The target is Ribonuclease P protein component 1 from Archaea, possibly one domain of the full protein. RNase P is the enzyme that trims the leading end of precursor tRNAs.

Target sequence: MTWVNIIGKEARIIESSNPNMVGIQGRIIDETKKTLIIMGRKKLVIPKDTVNLMIDGRIFYGRELLGRPVERISRGDRR

The starting design was a nanobody of 113 residues, a single antibody domain whose three variable loops (CDR1, CDR2 and CDR3) usually do most of the binding.

Starting sequence: DVQLVESGGGLVQPGGSLRLSCAASESIASIPVLAWYRQGPGEQRELVAVIFDSGSKAYADSVKGRFTISRDNAKNMVYLLMSNLRPEDTAVYYCNRPLRSPWGQGTQVTVSS

Predicted structure:
């Protein structure tokens, strides 16, 4: 989906390669090509390809968020 | 470990509705994430709907607006209400905790005109 719709949004981790991350909640404050920066209780730097997460009631596979925001194309409307 | 048993599948016509049930062998109150998955013929299992212990819900884009996940902690049940069903919703549906095994037998949903 468009990256402009994820910065500033609340996210919650559904699945992670690190089981301790499952259920962790925070606001997405930034992203890089390969990572999400999430502010919960503390700042977390999360590799995109290690998680699936909820953002605004939608399921996102982290590997589908790889790349810079302007380079991403989301199939299906996520309005 | 917690066992989850799916039921409620069946054959429906396009546009129809079904409610799937998932019965847990133990309390689900402390489980932070519960989910429904599905696997269509020749496809990989995909995440369909998620419910958190807070009551927050998330859906795959393909089902948002048509499916509703819910949980009843008192009855140790998770539900998936499916409305306006389409042939592409045909799959075996599974209830599980993300990244947990084993998978149950699932419940078959077939949408055919």
């Amino acid at each position: 989906m468009t990256w402009v719709n994820i910065i500033g949004k609340e996210a919650r981790i559904i699945e992670s390669s690190n089981p301790n991350m499952v259920g962790i909640q925070g606001r997405i404050i930034d992203e890089t090509k390969k990572t999400l920066i999430i502010m919960g209780r503390k700042k977390l730097v999360i590799p995109k390809d290690t998680v699936n997460l909820m953002i605004d009631g939608r399921i996102f596979y982290g590997r589908e968020l790889l790349g810079r925001p302007v380079e991403r194309i989301s199939r299906g409307d996520r309005r | 470990d917690v066992q989850l048993v799916e039921s409620g599948g069946g054959l429906v016509q396009p546009g129809g509705s079904l409610r799937l049930s998932c019965a847990a062998s133990e309390s689900i109150a402390s489980i932070p994430v519960l989910a429904w998955y599905r696997q269509g013929p020749g496809e990989q299992r995909e995440l369909v709907a998620v419910i958190f212990d807070s009551g927050s819900k998330a859906y795959a884009d393909s089902v948002k607006g048509r499916f509703t996940i819910s949980r009843d902690n008192a009855k140790n049940m998770v539900y998936l209400l499916m409305s306006n069903l389409r042939p592409e919703d045909t799959a075996v549906y599974y209830c599980n905790r993300p990244l947990r095994s084993p998978w149950g037998q699932g419940t078959q949903v077939t949408v055919s005109s």

Residues are numbered sequentially along each chain. The structures and the outcomes alike were computed, not measured: each effect came from comparing the interface scores that a structure prediction model gave to a variant and to its parent.

The starting design had no settled position on the target. The model offered no placement it could trust, so no contact could be assigned to any side chain. Each variant below was compared with the parent sequence, meaning the best design up to that point.

### Variant 1: A58F

The A58F substitution, late in CDR2, was predicted to weaken binding. It replaced a very small nonpolar side chain with a large aromatic one. Neither the parent sequence nor the variant had a reliable placement, so the contacts cannot explain the loss. The added bulk may have been hard to accommodate, but that is an inference from size alone. The starting design remained the parent.

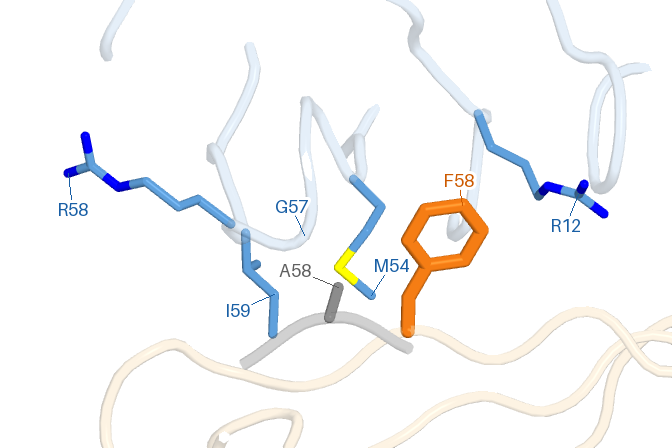
A58F in the binder, with the old side chain in gray, the new one in orange, and target residues R12, M54, G57, R58 and I59 in blue. These views use one predicted model apiece and draw its polar contacts as dashes; some don't hold up in repeat predictions, and the text doesn't count them.

### Variant 2: A58P + L99I

A58P in CDR2 and L99I in CDR3, made together, gave a predicted loss against the starting design. Proline is rigid and restricts the backbone, whereas leucine to isoleucine keeps size and nonpolar character and only moves the branch point. A58P was therefore the more drastic change, and the stiffer loop may have been the problem. The pair was not separated, however, and neither sequence had a dependable pose. The parent sequence was kept.

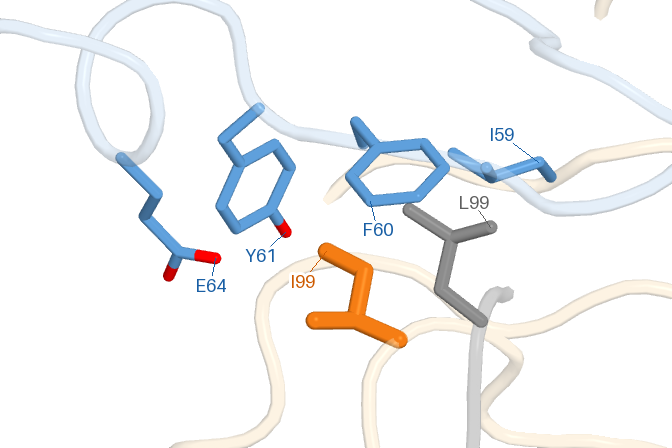
L99I in the binder's CDR3, with the old binder laid onto the new pose, near target residues I59, F60, Y61 and E64.

### Variant 3: P98R + L99I

Two neighboring CDR3 substitutions, P98R and L99I, underperformed the starting design in silico. P98R exchanged a compact, rigid, nonpolar residue for a long, positively charged one, while L99I was again conservative. This target has many basic residues, so an extra positive charge may have been unwelcome. With no trusted contacts before or after, that remains a guess, and the two effects cannot be told apart. The parent sequence did not change.

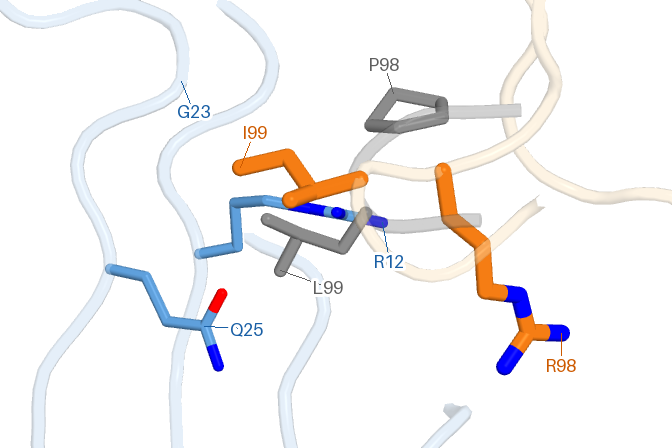
P98R and L99I in the binder, with the old binder laid onto the new pose, near target residues R12, G23 and Q25.

### Variant 4: V50I + K57E

With V50I and K57E, both in CDR2, predicted binding was reduced. V50I added only a little nonpolar bulk at the start of the loop. K57E was the larger change in character, since it reversed a charge from positive to negative. An acid might have been expected to suit a basic target, but the prediction did not bear that out. The model placed neither sequence with confidence, so the contacts offer no reason. The starting design was still the parent.

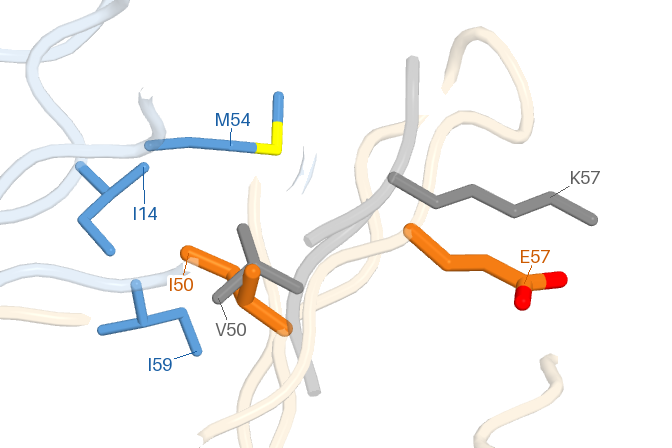
V50I and K57E in the binder's CDR2, near target residues I14, M54 and I59.

### Variant 5: V33L + V50D + D53E + S54P

This variant combined V33L in CDR1 with V50D, D53E and S54P in CDR2, and it was predicted to be harmful. V33L and D53E kept the chemistry and altered mainly size or shape. V50D put a charge where a nonpolar side chain had been, and S54P swapped a small polar residue for a rigid one. Those last two were the harsher changes and may have cost the most, though nothing isolated them and no reliable interface was available to check. The parent sequence stood.

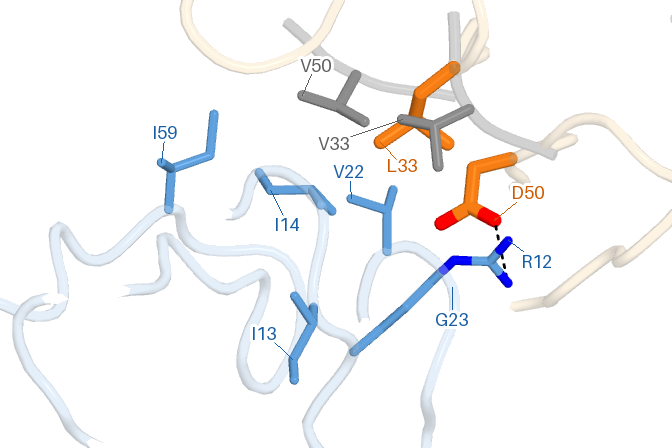
V33L and V50D in the binder, near target residues R12, I13, I14, V22, G23 and I59.

### Variant 6: F52Y

F52Y, a single substitution in CDR2, was predicted to weaken binding. Tyrosine keeps the aromatic ring of phenylalanine and adds a hydroxyl group. The loss, which belongs to this change alone, suggests that the extra polar group found no useful partner. That is only an inference, because position 52 had no trustworthy contacts in either sequence. The starting design stayed in place as the parent.

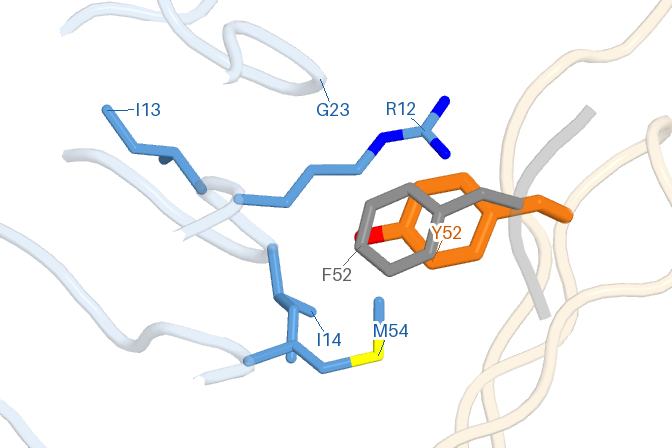
F52Y in the binder's CDR2, near target residues R12, I13, I14, G23 and M54.

### Variant 7: V33I + S101T

V33I in CDR1 and S101T in CDR3 together outperformed the starting design in silico, and the pair was carried forward as the new parent sequence. The binder now had a placement that could be read. In it, I33 lay lightly against the target's I13, I14, V22 and G23, while T101 made no lasting contact. The slightly larger nonpolar side chain at 33 suits this mostly nonpolar patch, which may have helped. Since the two substitutions were made together, the gain cannot be credited to either.

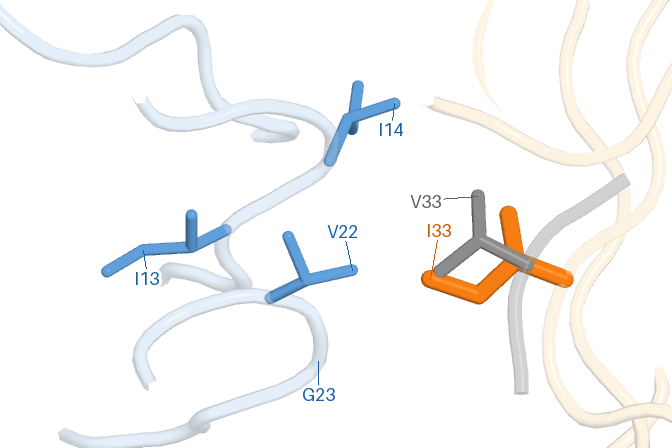
V33I in the binder's CDR1, near target residues I13, I14, V22 and G23.

### Variant 8: F52E + A58D

F52E and A58D, two acidic substitutions in CDR2, brought a large predicted loss. In the parent sequence, F52 rested against the target's R12 and M54, and A58 sat against M54, G57 and R58. With both acids in place, the model no longer found a dependable pose. Negative charges near R12 and R58 might have looked attractive. However, both positions also bordered nonpolar M54, where a charge is poorly suited, and this may have outweighed any pairing. The parent sequence was retained.

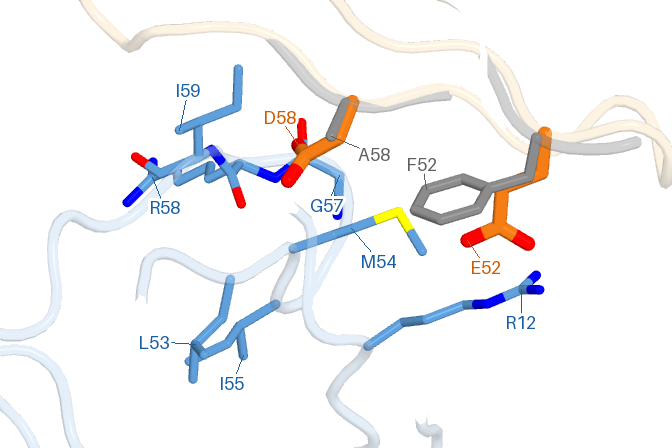
F52E and A58D, with the variant laid onto the earlier design's pose, near target residues R12, L53, M54, I55, G57, R58 and I59.

### Variant 9: F52S

F52S, made alone in CDR2, was predicted to strengthen binding, and it became part of the parent sequence. F52 had covered R12 and M54; the much smaller S52 kept only R12. Elsewhere, I33 settled more firmly against R12, I14 and V22. There were losses too: L47 gave up its packing on I14 and its backbone hydrogen bond to Y61, and a backbone pairing between Y59 and I59 disappeared. Removing the bulky ring may have let I33 come closer, but with contacts both gained and lost, the improvement is only partly explained.

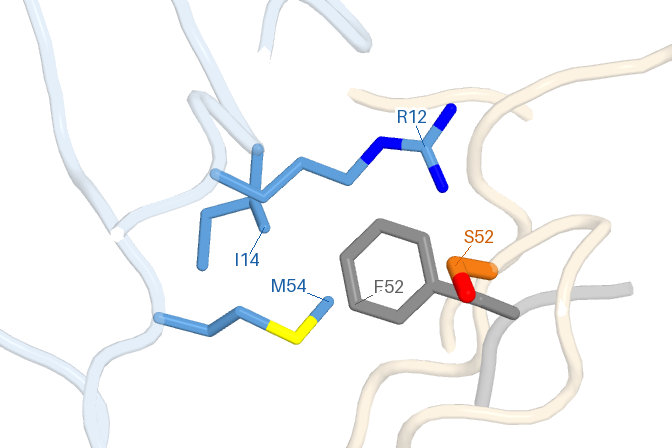
F52S in the binder's CDR2, near target residues R12, I14 and M54.

### Variant 10: S54D + K57N + A58H + P98L

Three CDR2 substitutions, S54D, K57N and A58H, were joined by P98L in CDR3, and predicted binding was greatly reduced. In the parent sequence, S54 brushed R12, K57 lightly met M54 and G57, A58 sat against M54, G57 and R58, and P98 lay on I14 and E15. None of these contacts could be relied on afterwards. By charge, S54D should have suited R12. The larger, more polar histidine at 58 is a likelier source of trouble, although the four changes were never separated. The parent sequence was unchanged.

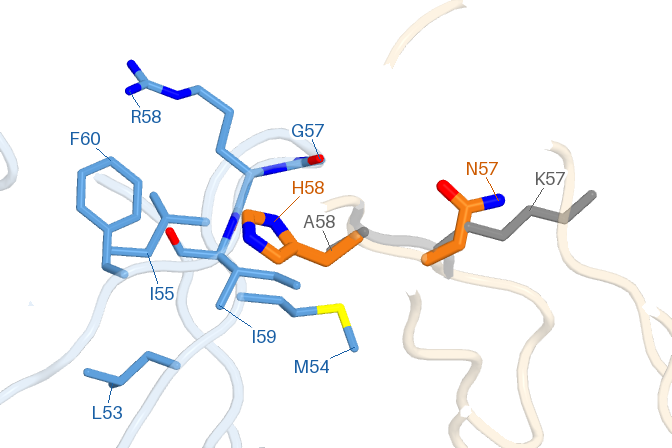
K57N and A58H, with the variant laid onto the earlier design's pose, near target residues L53, M54, I55, G57, R58, I59 and F60.

### Variant 11: P32T + D53T

P32T in CDR1 and D53T in CDR2 were together predicted to be strongly harmful. Before the change, P32 made slight contact with R12, V22 and G23, and D53 formed a salt bridge with R12. Threonine is uncharged and cannot form that bridge. Losing the opposite charge beside R12 is the plainest explanation for the drop, but P32T was present too, and the variant had no reliable pose to inspect. The parent sequence was kept.

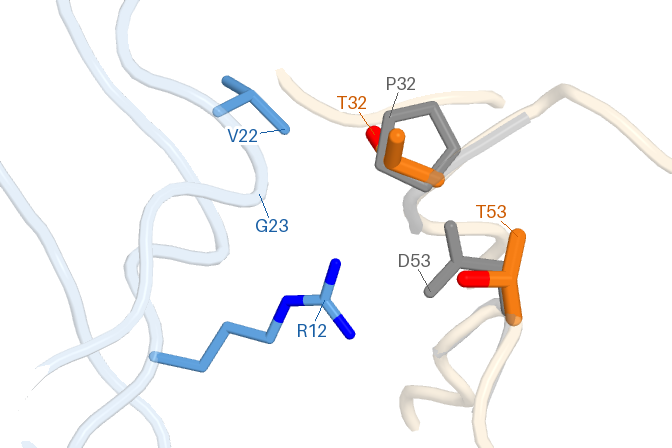
P32T and D53T, with the variant laid onto the earlier design's pose, near target residues R12, V22 and G23.

### Variant 12: P32L + S52W + S54D + L99N

This variant joined P32L in CDR1, S52W and S54D in CDR2, and L99N in CDR3. It gave a large predicted gain and became the parent sequence.

S52 had touched only R12, whereas W52 spread over R12, I13, G23 and M54. S54 had merely grazed R12; D54 formed a salt bridge with it. L99 had lain against the charged E15, while the side chain of N99 hydrogen-bonded to the backbone of S16 and also rested on V22. L32 kept only a faint contact with G23.

Other parts of the interface moved as well. L47 recovered its packing on I14 and its backbone hydrogen bond to Y61, and S56 gained a hydrogen bond to R12, while I33 lost its closer contacts with R12, I14 and V22. A broad aromatic surface and a well-matched charge probably contributed, but the gain belongs to the set.

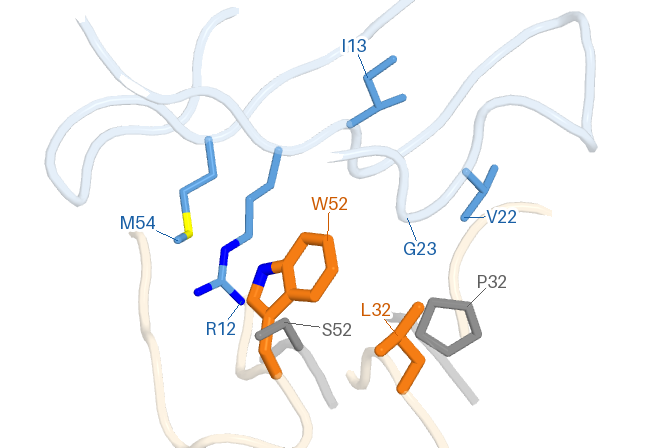
P32L and S52W in the binder, near target residues R12, I13, V22, G23 and M54.

### Variant 13: S56L + Y59R + P98G + N99D

S56L and Y59R in CDR2, with P98G and N99D in CDR3, were predicted to weaken binding severely. This time the contacts could still be followed. L56 packed against R12 and M54 but gave up the hydrogen bond S56 had made to R12. Y59 had paired through its backbone with G57 and I59; R59 only skimmed G57, R58 and I59. G98 kept a faint touch on I14 and E15, and D99 lost both S16 and V22, grazing E15 instead. L47 also lost its packing on E15, and K64 its packing on R58. Two of the new side chains sat near target residues of like charge, R59 by R58 and D99 by E15, which may have added repulsion. The parent sequence remained.

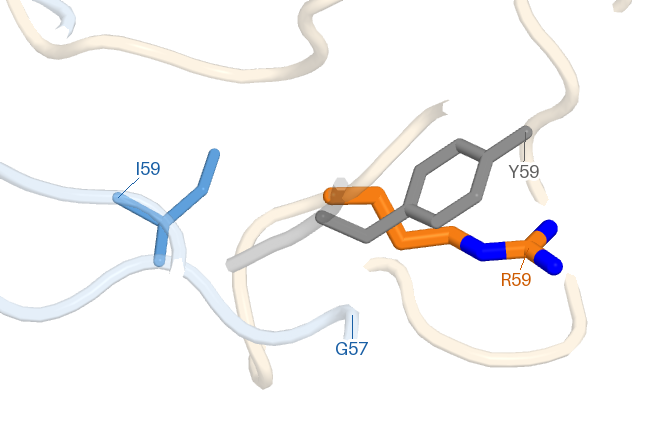
Y59R in the binder's CDR2, near target residues G57 and I59.

### Variant 14: D54F + K57R + P98T + N99V

D54F and K57R in CDR2, combined with P98T and N99V in CDR3, produced a large predicted loss. The parent sequence had D54 in a salt bridge with R12, K57 in light contact with M54 and G57, P98 against I14, and N99 bonded to the backbone of S16 and resting on V22. No confident arrangement survived. K57R kept the positive charge, but F54 could not pair with R12, nor could the side chain of V99 form a hydrogen bond. Those two losses may explain much of the result, though the variant did not separate them. The parent was not replaced.

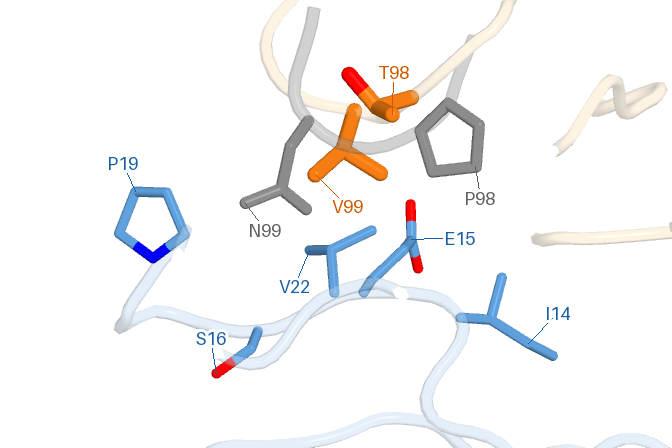
P98T and N99V, with the variant laid onto the earlier design's pose, near target residues I14, E15, S16, P19 and V22.

### Variant 15: V50H + P98A

V50H in CDR2 and P98A in CDR3 greatly underperformed the parent sequence in silico. Both original side chains had rested on the target's I14, and the variant had no dependable pose in which to see what replaced them. Histidine is more polar than valine, and alanine offers less surface than proline, so the nonpolar cover over I14 was probably poorer. The shares of the two changes are unknown. The parent sequence was retained.

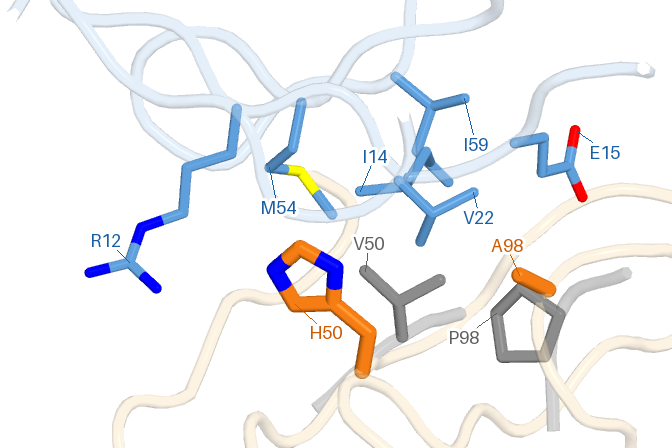
V50H and P98A in the binder, near target residues R12, I14, E15, V22, M54 and I59.

### Variant 16: V50W + W52T

V50W and W52T, both in CDR2, were together predicted to be very harmful. V50 had packed on I14, and W52 had covered R12, I13, G23 and M54. The variant in effect moved the large aromatic side chain two positions along the loop, and the placement was lost. Threonine is too small to cover what tryptophan had covered, and tryptophan may have been too bulky for position 50. Either could account for the drop. The parent sequence carried on.

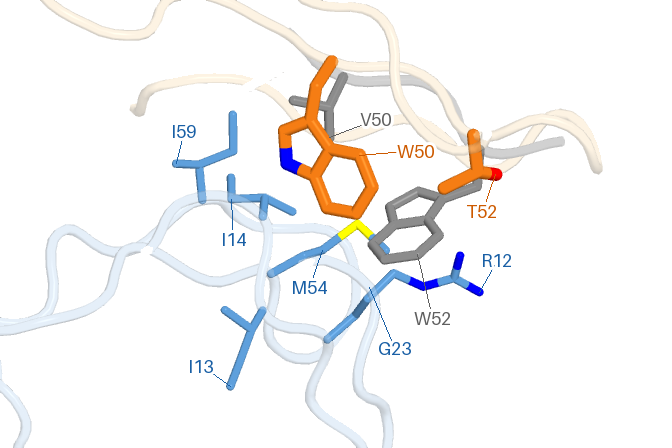
V50W and W52T in the binder's CDR2, near target residues R12, I13, I14, G23, M54 and I59.

### Variant 17: S56D + A58H + P98A + N99K

With S56D and A58H in CDR2 and P98A and N99K in CDR3, predicted binding fell sharply. S56 had hydrogen-bonded to R12, A58 had sat against M54, G57 and R58, P98 against I14, and N99 had held the backbone of S16 while resting on V22. No reliable contacts remained. An acid at 56 might have suited R12 by charge, but it came with a larger side chain at 58 and a long, charged one at 99, which may have disrupted the fit. The four effects cannot be divided, and the parent sequence was left as it stood.

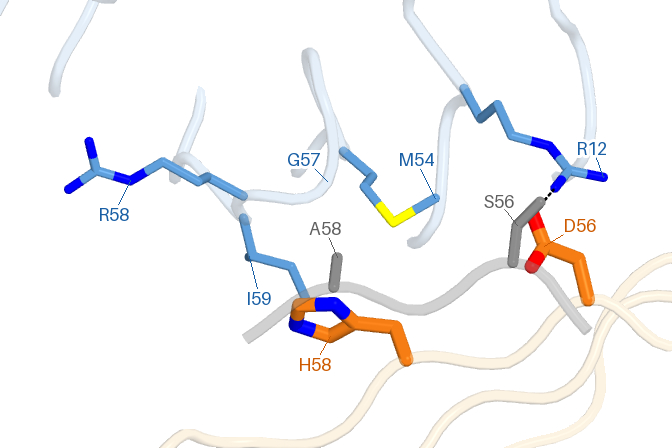
S56D and A58H in the binder's CDR2, near target residues R12, M54, G57, R58 and I59.

### The final design

The best design overall was therefore the sequence reached with P32L + S52W + S54D + L99N, which also carried V33I and S101T. It was predicted to bind far better than the starting design, with a confident interface.

Final sequence: DVQLVESGGGLVQPGGSLRLSCAASESIASILILAWYRQGPGEQRELVAVIWDDGSKAYADSVKGRFTISRDNAKNMVYLLMSNLRPEDTAVYYCNRPNRTPWGQGTQVTVSS

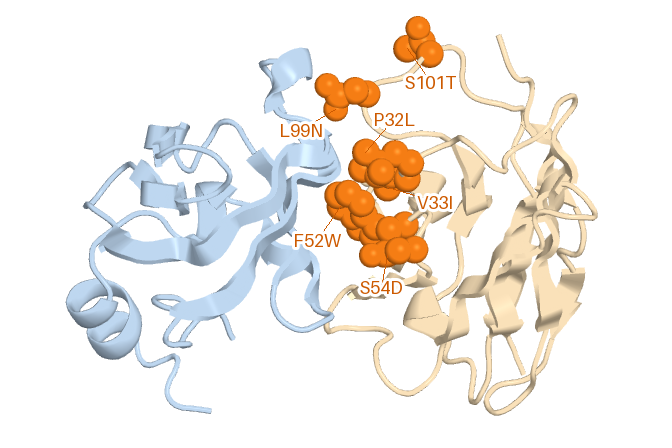
The whole final complex, with the target in pale blue, the binder in pale orange, and the side chains that differ from the start shown as orange spheres.

### What this target wants from a binder

The predictions favored a CDR2 that covers R12 and the nonpolar residues around it. At position 52, tryptophan gave the widest contact. Serine outperformed phenylalanine, and tyrosine underperformed it, so aromatic character alone was not enough. At 54, an acid suited R12, although S54D appeared in one losing set as well as the winning one. S56 added a hydrogen bond to R12, and both sets that replaced it lost.

Position 58 favored alanine. Phenylalanine failed there alone, and proline, aspartate and histidine failed in company, so bulk, rigidity or charge is best avoided. V50 and P98 supplied compact nonpolar contact with I14. Every set that altered either one lost, but none tested it alone. At 99, asparagine reached the backbone of S16; isoleucine, valine, aspartate and lysine all appeared in losing sets.

The framework mattered too. Y37 hydrogen-bonded to E15, L47 packed on I14, E15 and I59 and made a backbone hydrogen bond to Y61, D61 formed a salt bridge with R58, and K64 packed on R58. None of these was substituted, so their importance is inferred from contacts alone. Y59 paired through its backbone with G57 and I59, and the set containing Y59R lost that pairing.

In short, the predictions favor a broad aromatic side chain and an acid around R12, small or compact nonpolar residues beside M54 and I14, and a polar side chain that can reach S16. They disfavor like charges near R58 and E15, and charges set against the nonpolar patches.